# Nanobody variants against a Type I restriction enzyme R protein N-terminal domain-containing protein

The target is a Type I restriction enzyme R protein N-terminal domain-containing protein from Pseudomonadota.

Target sequence: MSESIGGTLNSVTTQQQEPEPAIALVRLLQQHRFDLSTEKHLQAEIEDVLLKAGITFEREKRLSAGDIPDFLVAGGVVVECKIRDKSRKIEVFKQLQRYAQHPSVSAIVLASNMAMGLPPDINGKPVYAASLSRGWI

Starting nanobody, numbered sequentially like the target: QVKLEESGGGLVQAGGSLRLSCAASGRTDSIFKMGWFRQTPGKERELVAAIGVTGGYIHYADSVKGRFTISRDNAKSTVYLQMNSLKPEDTAVYYCAAYGGPGGYDYWGPGTQVTVSS

Co-folded model of the target and the binder:
Amino acid sequence: MSESIGGTLNSVTTQQQEPEPAIALVRLLQQHRFDLSTEKHLQAEIEDVLLKAGITFEREKRLSAGDIPDFLVAGGVVVECKIRDKSRKIEVFKQLQRYAQHPSVSAIVLASNMAMGLPPDINGKPVYAASLSRGWI
Amino acid sequence: QVKLEESGGGLVQAGGSLRLSCAASGRTDSIFKMGWFRQTPGKERELVAAIGVTGGYIHYADSVKGRFTISRDNAKSTVYLQMNSLKPEDTAVYYCAAYGGPGGYDYWGPGTQVTVSS
């Protein structure tokens, strides 16, 4: 009866079906389409998605000189927004490397329409690409 | 499941102003943004302005930027379009629309006529 499997009653927590916060965030963002005309418009729409989902975050929190992620989501997940052809890929990567050095950062999500390869982690912090699609304006 | 109803249209002389309202009712918790579109006979419906659920996202068509202002009152589930410095080419049926799913703007009002006389 219980799907305890290892375990327990219903073992709701033992099903381990809940994704990590960063993975859940990637999936949430990828359920939406965005205005990709400017980073300002993209950031505003991402903010709306996070607020409507009840997700706690800070906008542009200064982690140190020059390290100001677009979003720092509760639990230490950085969300950094980039639009193809507005930033060089190497500079984006260097920026993520700097964020990964901070103890308060636990994971990094690059929310972007850039075709950019990312390593699976930087400084022990997982790194995810949330590939964004253009939506209705 | 979402019903939209526009009001505030009418006849106005060039240079004048109108304020359109769009009241949303029903399952409004599913809406991520709302917009105003307009259509003249024989032409495709065009976006005029859009506003996100918190009011932080705002977009204007180039033809109305600086003259029109979109805003919202979340307590009343209502979106407004303040139209200033109206021109004869602003004459159209104006539609309120709500963006609630991956297919884009899924909900539409019946429209309200705006006529700008020269």

All structures and effects described here come from comparing computed models, and none has been measured.

## Variant 1

Ser30→Thr/Ile31→Ala/Phe32→Leu is expected to hurt binding severely relative to the starting nanobody, which remains the working design. In the starting CDR1 loop, Ser30 grazes target Lys52, Ile31 hydrogen-bonds to that lysine through its backbone, and Phe32 rests against target His32. The variant has no reliable pose. Smaller side chains at 31 and 32 may leave the loop poorly supported, but the three effects cannot be separated.

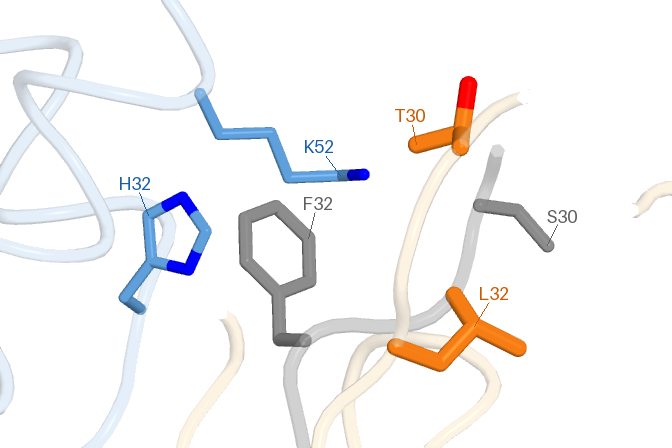
Phe32→Leu and Ser30→Thr, overlaid on the earlier pose near target His32 and Lys52, with old side chains gray, new ones orange and target residues blue. Only one of the repeated predictions is pictured each time, with dashes for its possible hydrogen bonds; the text counts only contacts that most of the models share.

## Variant 2

With Asp29→Leu/Phe32→Leu/Thr54→Ser, the nanobody is expected to be a much weaker binder, and the variant is dropped. Binder Asp29 makes a backbone hydrogen bond to target Lys52. In CDR2, Thr54 hydrogen-bonds to target Asp48 and lies against both it and Leu51. Serine keeps the hydroxyl but lacks the methyl group, while leucine at 32 again removes the ring beside target His32. No dependable pose shows which change matters.

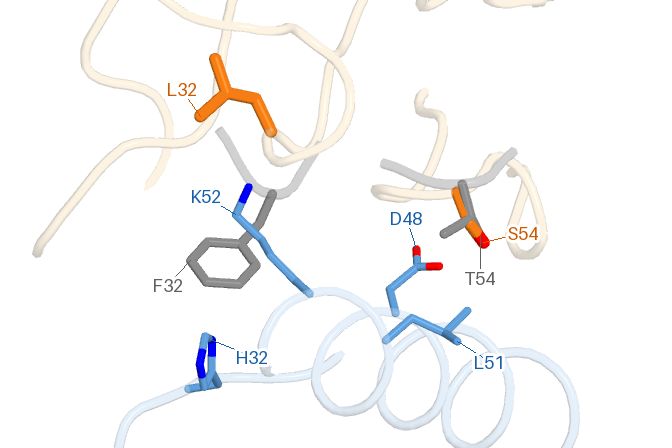
Phe32→Leu and Thr54→Ser, overlaid on the earlier pose near target His32, Asp48, Leu51 and Lys52.

## Variant 3

Phe32→Leu/Tyr57→Asn/Tyr99→Asn is expected to hurt greatly and is not kept. Binder Tyr57, in CDR2, hydrogen-bonds to target Asp35 and spreads over the helical residues His41, Ala44 and Glu45. Tyr99, in CDR3, leans on target Trp136. Removing an aromatic ring from every CDR loop plausibly costs too much contact surface, and the variant cannot be placed with confidence.

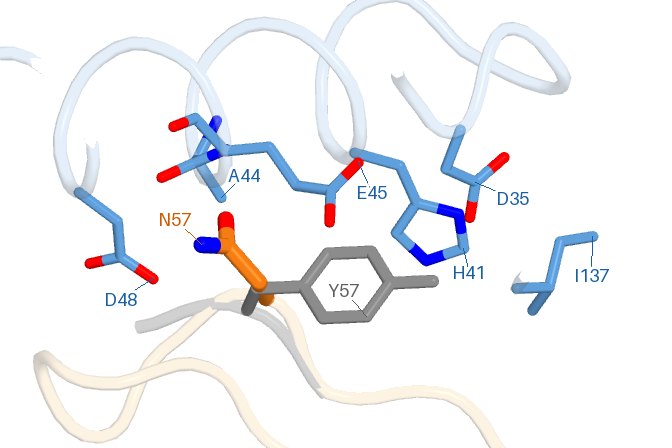
Tyr57→Asn, overlaid on the earlier pose near target Asp35, His41, Ala44 and Glu45.

## Variant 4

Ile31→Val/Tyr99→Arg/Gly103→Arg is expected to leave binding about the same, so the working design stands. Binder Val31 retains the backbone hydrogen bond to target Lys52. Arg99 trades the tyrosine's packing on target Trp136 for a hydrogen bond to that residue's backbone and a salt bridge with target Glu45. Arg103, like the glycine, only brushes Trp136, and binder Lys33 gains contact with target Ile137. The new polar contacts may simply offset the lost packing, especially as Lys33 already serves Glu45 and the Trp136 backbone.

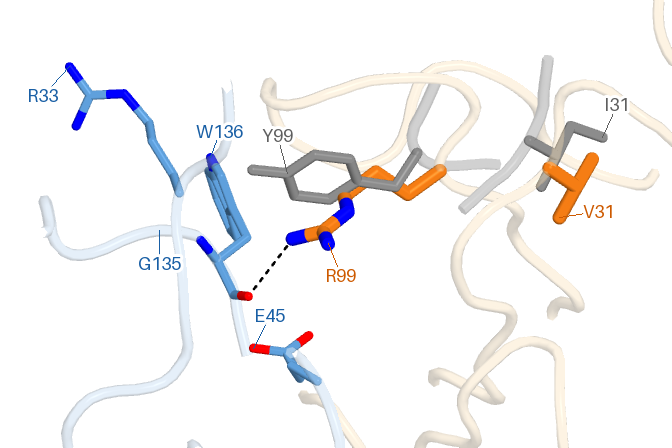
Tyr99→Arg and Ile31→Val, with target Arg33, Glu45, Gly135 and Trp136.

## Variant 5

A far weaker binder is expected from Ser30→Leu/Phe32→Ser/Gly56→Glu, which is set aside. Binder Ser30 and Gly56 make only glancing contact with target Lys52 and Ala44, respectively, and the variant yields no trustworthy pose. Serine cannot reproduce the ring contact with target His32. Glutamate at 56 may also be unwelcome beside a target helix that already carries acidic Glu45 and Asp48.

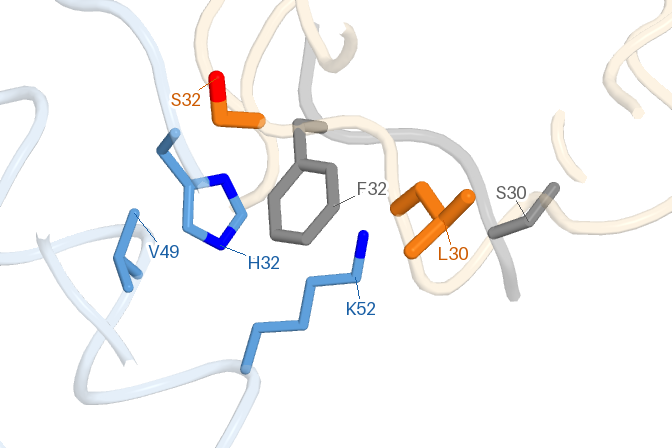
Phe32→Ser and Ser30→Leu, with target His32, Val49 and Lys52.

## Variant 6

Ile31→Ala/Gly52→Tyr/Val53→Lys is expected to hurt substantially and is discarded. Binder Gly52 sits at the edge of contact with target Asp48, while Val53 presses against that aspartate and hydrogen-bonds to it through its backbone. Lysine could in principle pair with Asp48, but no credible pose emerges. The two bulkier side chains may crowd CDR2 against the helix, although Ala31 could also contribute.

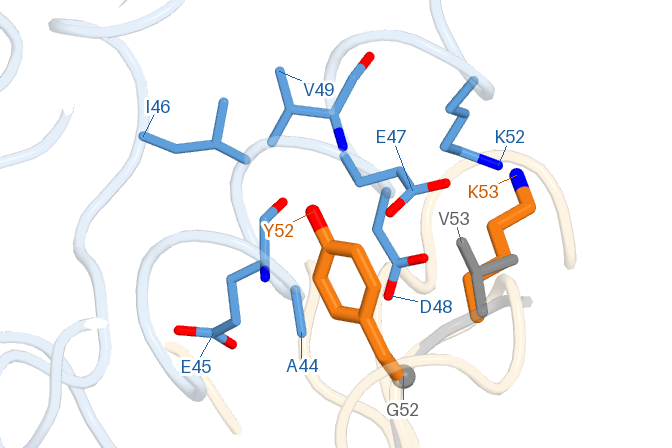
Gly52→Tyr and Val53→Lys, overlaid on the earlier pose near target Ala44, Glu45, Asp48 and Lys52.

## Variant 7

The combination Asp29→Glu/Thr54→Leu/Tyr57→Ser is expected to bind much more weakly and is not adopted. Its placement on the target is uncertain. Binder Glu29 preserves the charge, but Leu54 has no hydroxyl to offer target Asp48. Ser57 is probably too short to reach target Asp35 or cover the neighboring helix, so CDR2 may lose its hold on both acidic residues.

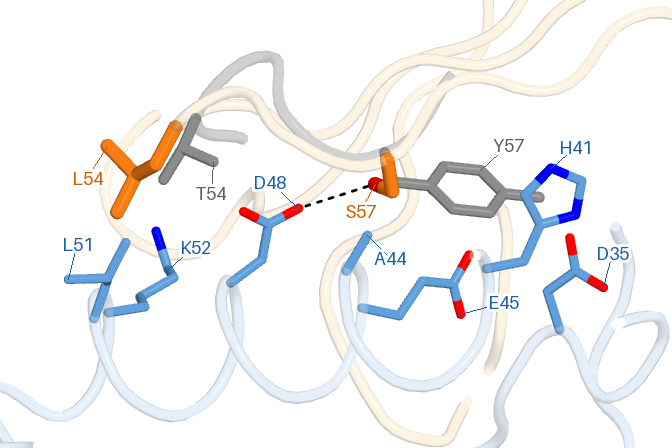
Tyr57→Ser and Thr54→Leu, with target Asp35, His41, Glu45, Asp48 and Leu51.

## Variant 8

Asp29→Ser/Tyr57→Arg/Tyr99→Ala is expected to hurt badly, leaving the working design unchanged. Arginine at binder position 57 might seem suited to target Asp35 and Glu45, yet the variant finds no reliable pose. A flexible cation may be a poor replacement for the tyrosine ring. Ala99 also gives up most of the side chain facing target Trp136, and Ser29 alters CDR1, so the cause is unresolved.

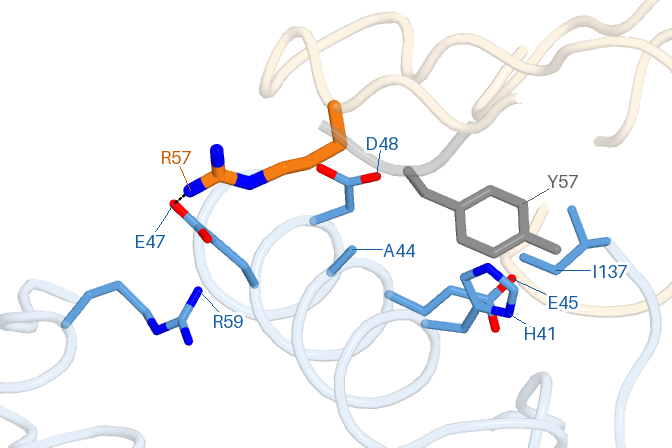
Tyr57→Arg, with target His41, Ala44, Glu45 and Asp48.

## Variant 9

Asp29→Asn/Phe32→Leu/Tyr57→Phe is expected to give a much weaker binder and is rejected. Although each substitution is conservative, the model cannot confidently place the variant. Binder Phe57 keeps the ring but lacks the hydroxyl that bonds to target Asp35. That loss may matter, but Leu32 has accompanied large predicted losses wherever it has appeared.

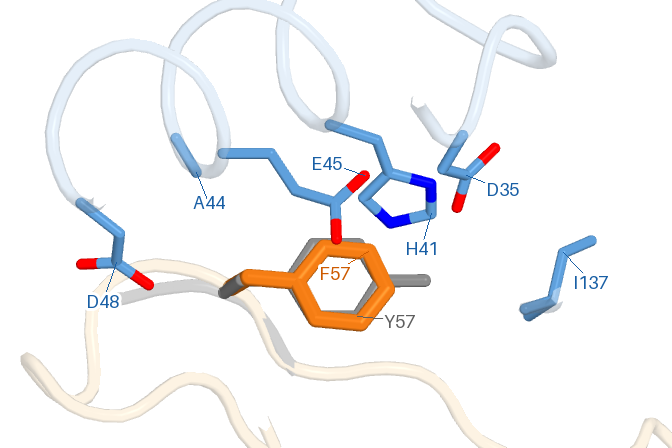
Tyr57→Phe, overlaid on the earlier pose near target Asp35, His41, Ala44 and Glu45.

## Variant 10

Asp29→Ser/Gly56→Asn/Tyr57→Gly is expected to hurt severely and is not carried forward. Glycine at binder position 57 removes the entire side chain spanning target Asp35 and the helix, a plausible reason for the lack of a dependable pose. Asn56 may additionally restrict the CDR2 turn. Ser29 could still make a backbone bond to target Lys52, so the contacts do not reveal its role.

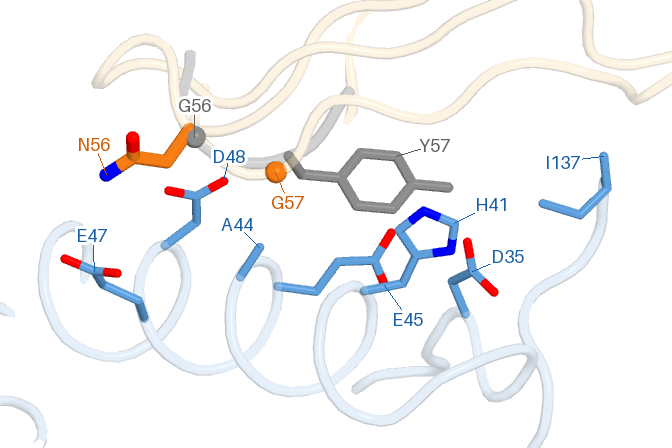
Tyr57→Gly and Gly56→Asn, with target Asp35, His41, Ala44 and Glu45.

## Variant 11

Tyr99→His/Gly103→Phe/Gly104→Arg, all in CDR3, is expected to be a weaker binder and is not retained. Binder His99 only skims target Trp136, where tyrosine rested against it. Both glycines lightly touched Trp136; now Phe103 lies against target Gln31 and Arg33, and Arg104 has no consistent partner. Binder Pro102 gains contact with target His32, but Val53 loses its backbone bond to target Asp48. The new contacts apparently do not repay those lost.

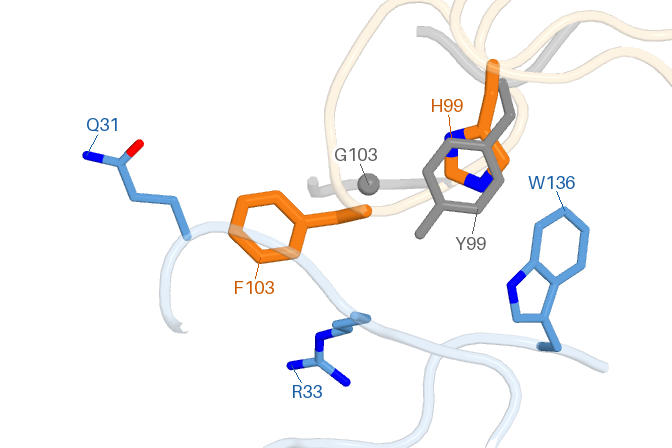
Gly103→Phe and Tyr99→His, with the earlier binder overlaid on the new pose near target Gln31, Arg33 and Trp136.

## Variant 12

Val53→Thr/Tyr57→Phe/Tyr99→Leu is expected to hurt considerably, and the starting sequence stays in place. No convincing pose is found. Binder Thr53 makes the side chain against target Asp48 more polar, and Leu99 removes a ring from beside target Trp136. Phe57 again forfeits the bond to target Asp35, this time with Phe32 intact, which supports a role for the hydroxyl without isolating it.

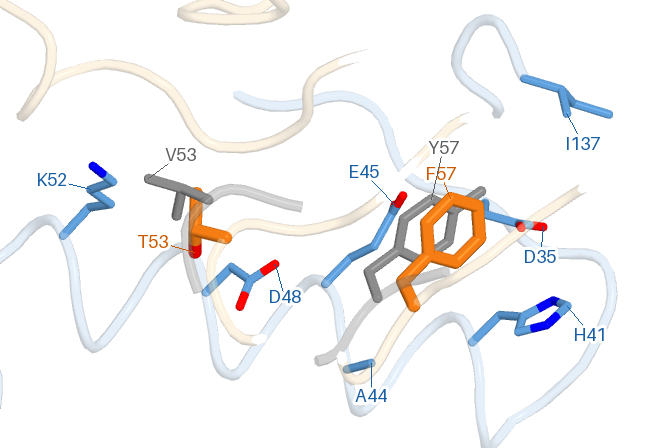
Tyr57→Phe and Val53→Thr, with target Asp35, His41, Glu45 and Asp48.

## Variant 13

Gly52→Ser/Gly103→Thr/Gly104→Pro is expected to help greatly and becomes the working design. Direct contacts do not explain the gain: binder Ser52 still only grazes target Asp48, and neither Thr103 nor Pro104 engages the target consistently. Elsewhere, binder Lys33, Ala50 and framework Phe37 now close around target Trp136. Val53 loses its bond and packing with Asp48, and Thr54 also eases away from it. Replacing two flexible glycines may reshape CDR3 and let the tryptophan settle against the nanobody's body, though no single substitution can be credited.

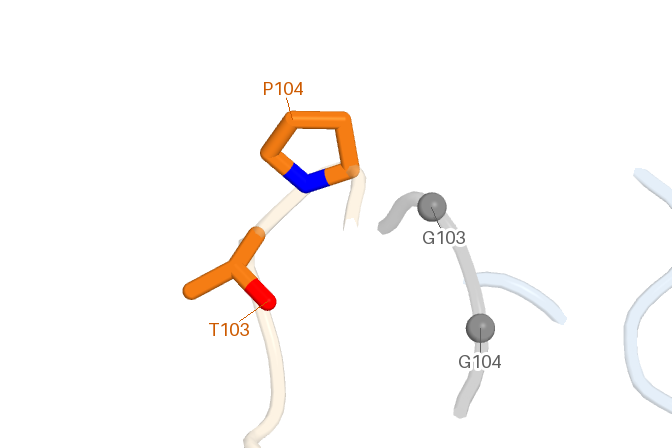
Gly104→Pro and Gly103→Thr, with the earlier binder overlaid on the new pose and no target residue near enough to be drawn.

## Variant 14

Against this new working design, Thr54→Ser/Tyr99→Leu/Gly101→Arg is expected to be a far weaker binder and is dropped. Binder Tyr99 now lies against target Arg33 and Trp136, hydrogen-bonding to His32 and the Arg33 backbone; leucine keeps the packing but neither bond. Ser54 sits closer to target Asp48 than the threonine does, and Arg101 reaches target His32, where glycine had no lasting contact. Binder Pro104 gains a backbone bond to target Arg33, while His59 leaves target His41. These mixed changes do not clearly account for so large a predicted loss.

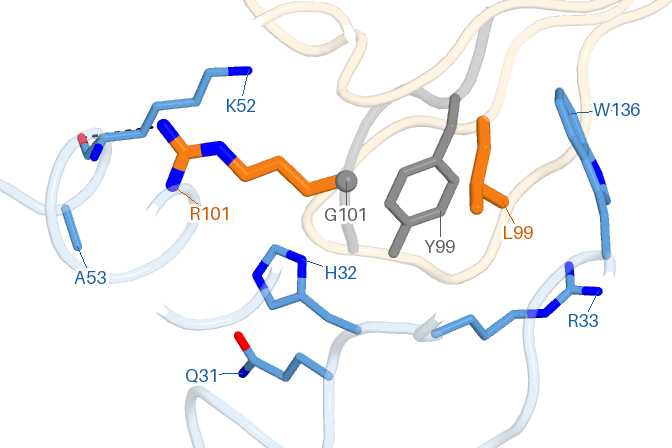
Tyr99→Leu and Gly101→Arg, with target Gln31, His32, Arg33 and Trp136.

## Variant 15

Ser52→Gly/Tyr99→Gln/Tyr105→Asp is expected to be a stronger binder and becomes the working design. Binder Gly52 remains marginal to target Asp48, and neither tyrosine nor aspartate at 105 makes a steady contact. Gln99 keeps the packing on target Arg33 and Trp136 without the tyrosine's hydrogen bonds, suggesting that those bonds are dispensable. Binder Phe32 shifts from target Lys52 toward Glu45, while Lys33 gains packing on Glu45 and a bond to the target Arg33 backbone. The benefit may therefore come from a better-seated CDR1. Since Gly52 is restored, the earlier serine is evidently not essential.

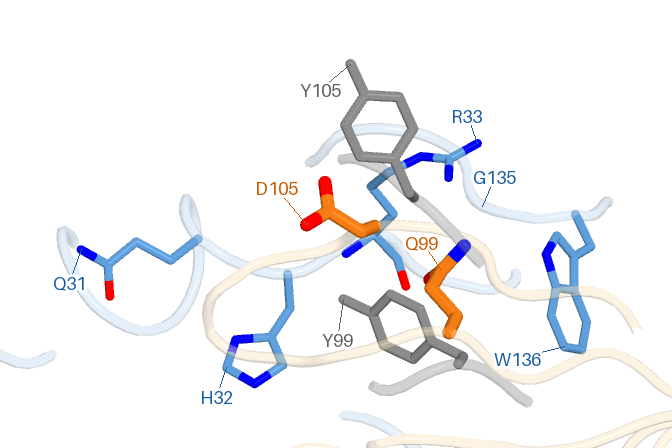
Tyr99→Gln and Tyr105→Asp, with target Gln31, His32, Arg33 and Trp136.

## The final design and the target's preferences

Variant 15 is the best design overall. It has a confidently modelled interface and is expected to be a much stronger binder than the start, from which it differs by Tyr99→Gln/Gly103→Thr/Gly104→Pro/Tyr105→Asp.

Final sequence: QVKLEESGGGLVQAGGSLRLSCAASGRTDSIFKMGWFRQTPGKERELVAAIGVTGGYIHYADSVKGRFTISRDNAKSTVYLQMNSLKPEDTAVYYCAAQGGPTPDDYWGPGTQVTVSS

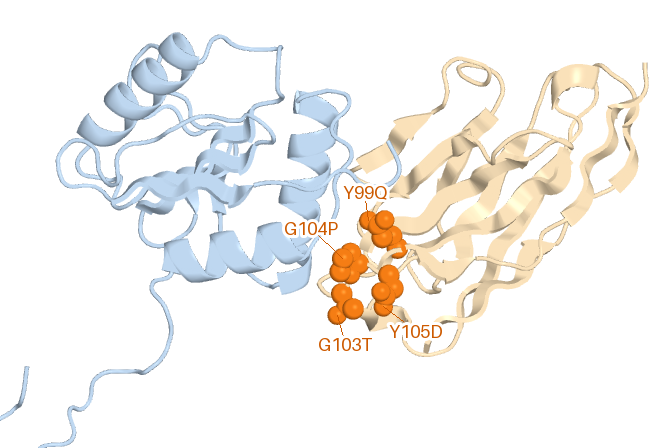
The final complex, with the target pale blue, the binder pale orange and side chains that differ from the start shown as orange spheres.

The predictions favor a largely nonpolar cradle for target Trp136, formed by binder Phe37, Leu47, Ala50 and Ala97 and flanked by Lys33 and Gln99. Leu47 and His59 cover target Ile137. In CDR3, the favored pair is Thr103 and Pro104, with the proline finally resting on target Gln31 and Arg33. Binder Asp106 forms a salt bridge with Arg33 and a hydrogen bond to Trp136. Position 99 need not be aromatic: glutamine or arginine is compatible with the modelled interface.

On the target's acidic face, the models favor hydrogen-bond donors and a positive charge. Binder Tyr57 and His59 bond to Asp35, Lys33 pairs with Glu45, and Thr54 bonds to Asp48 beside a compact Val53. Binder Phe32 supplies a ring across target His32, Glu45, Asp48 and Val49, while the backbones of Asp29 and Gly101 hold target Lys52.

The predictions disfavor replacing binder Phe32 or Tyr57, even conservatively. Changes at Asp29, Val53, Thr54 or Gly56, bulk at 52 and leucine at 99 also appear only in variants with large predicted losses. Because substitutions always come in groups, these cautions apply more firmly to the combinations than to any single residue.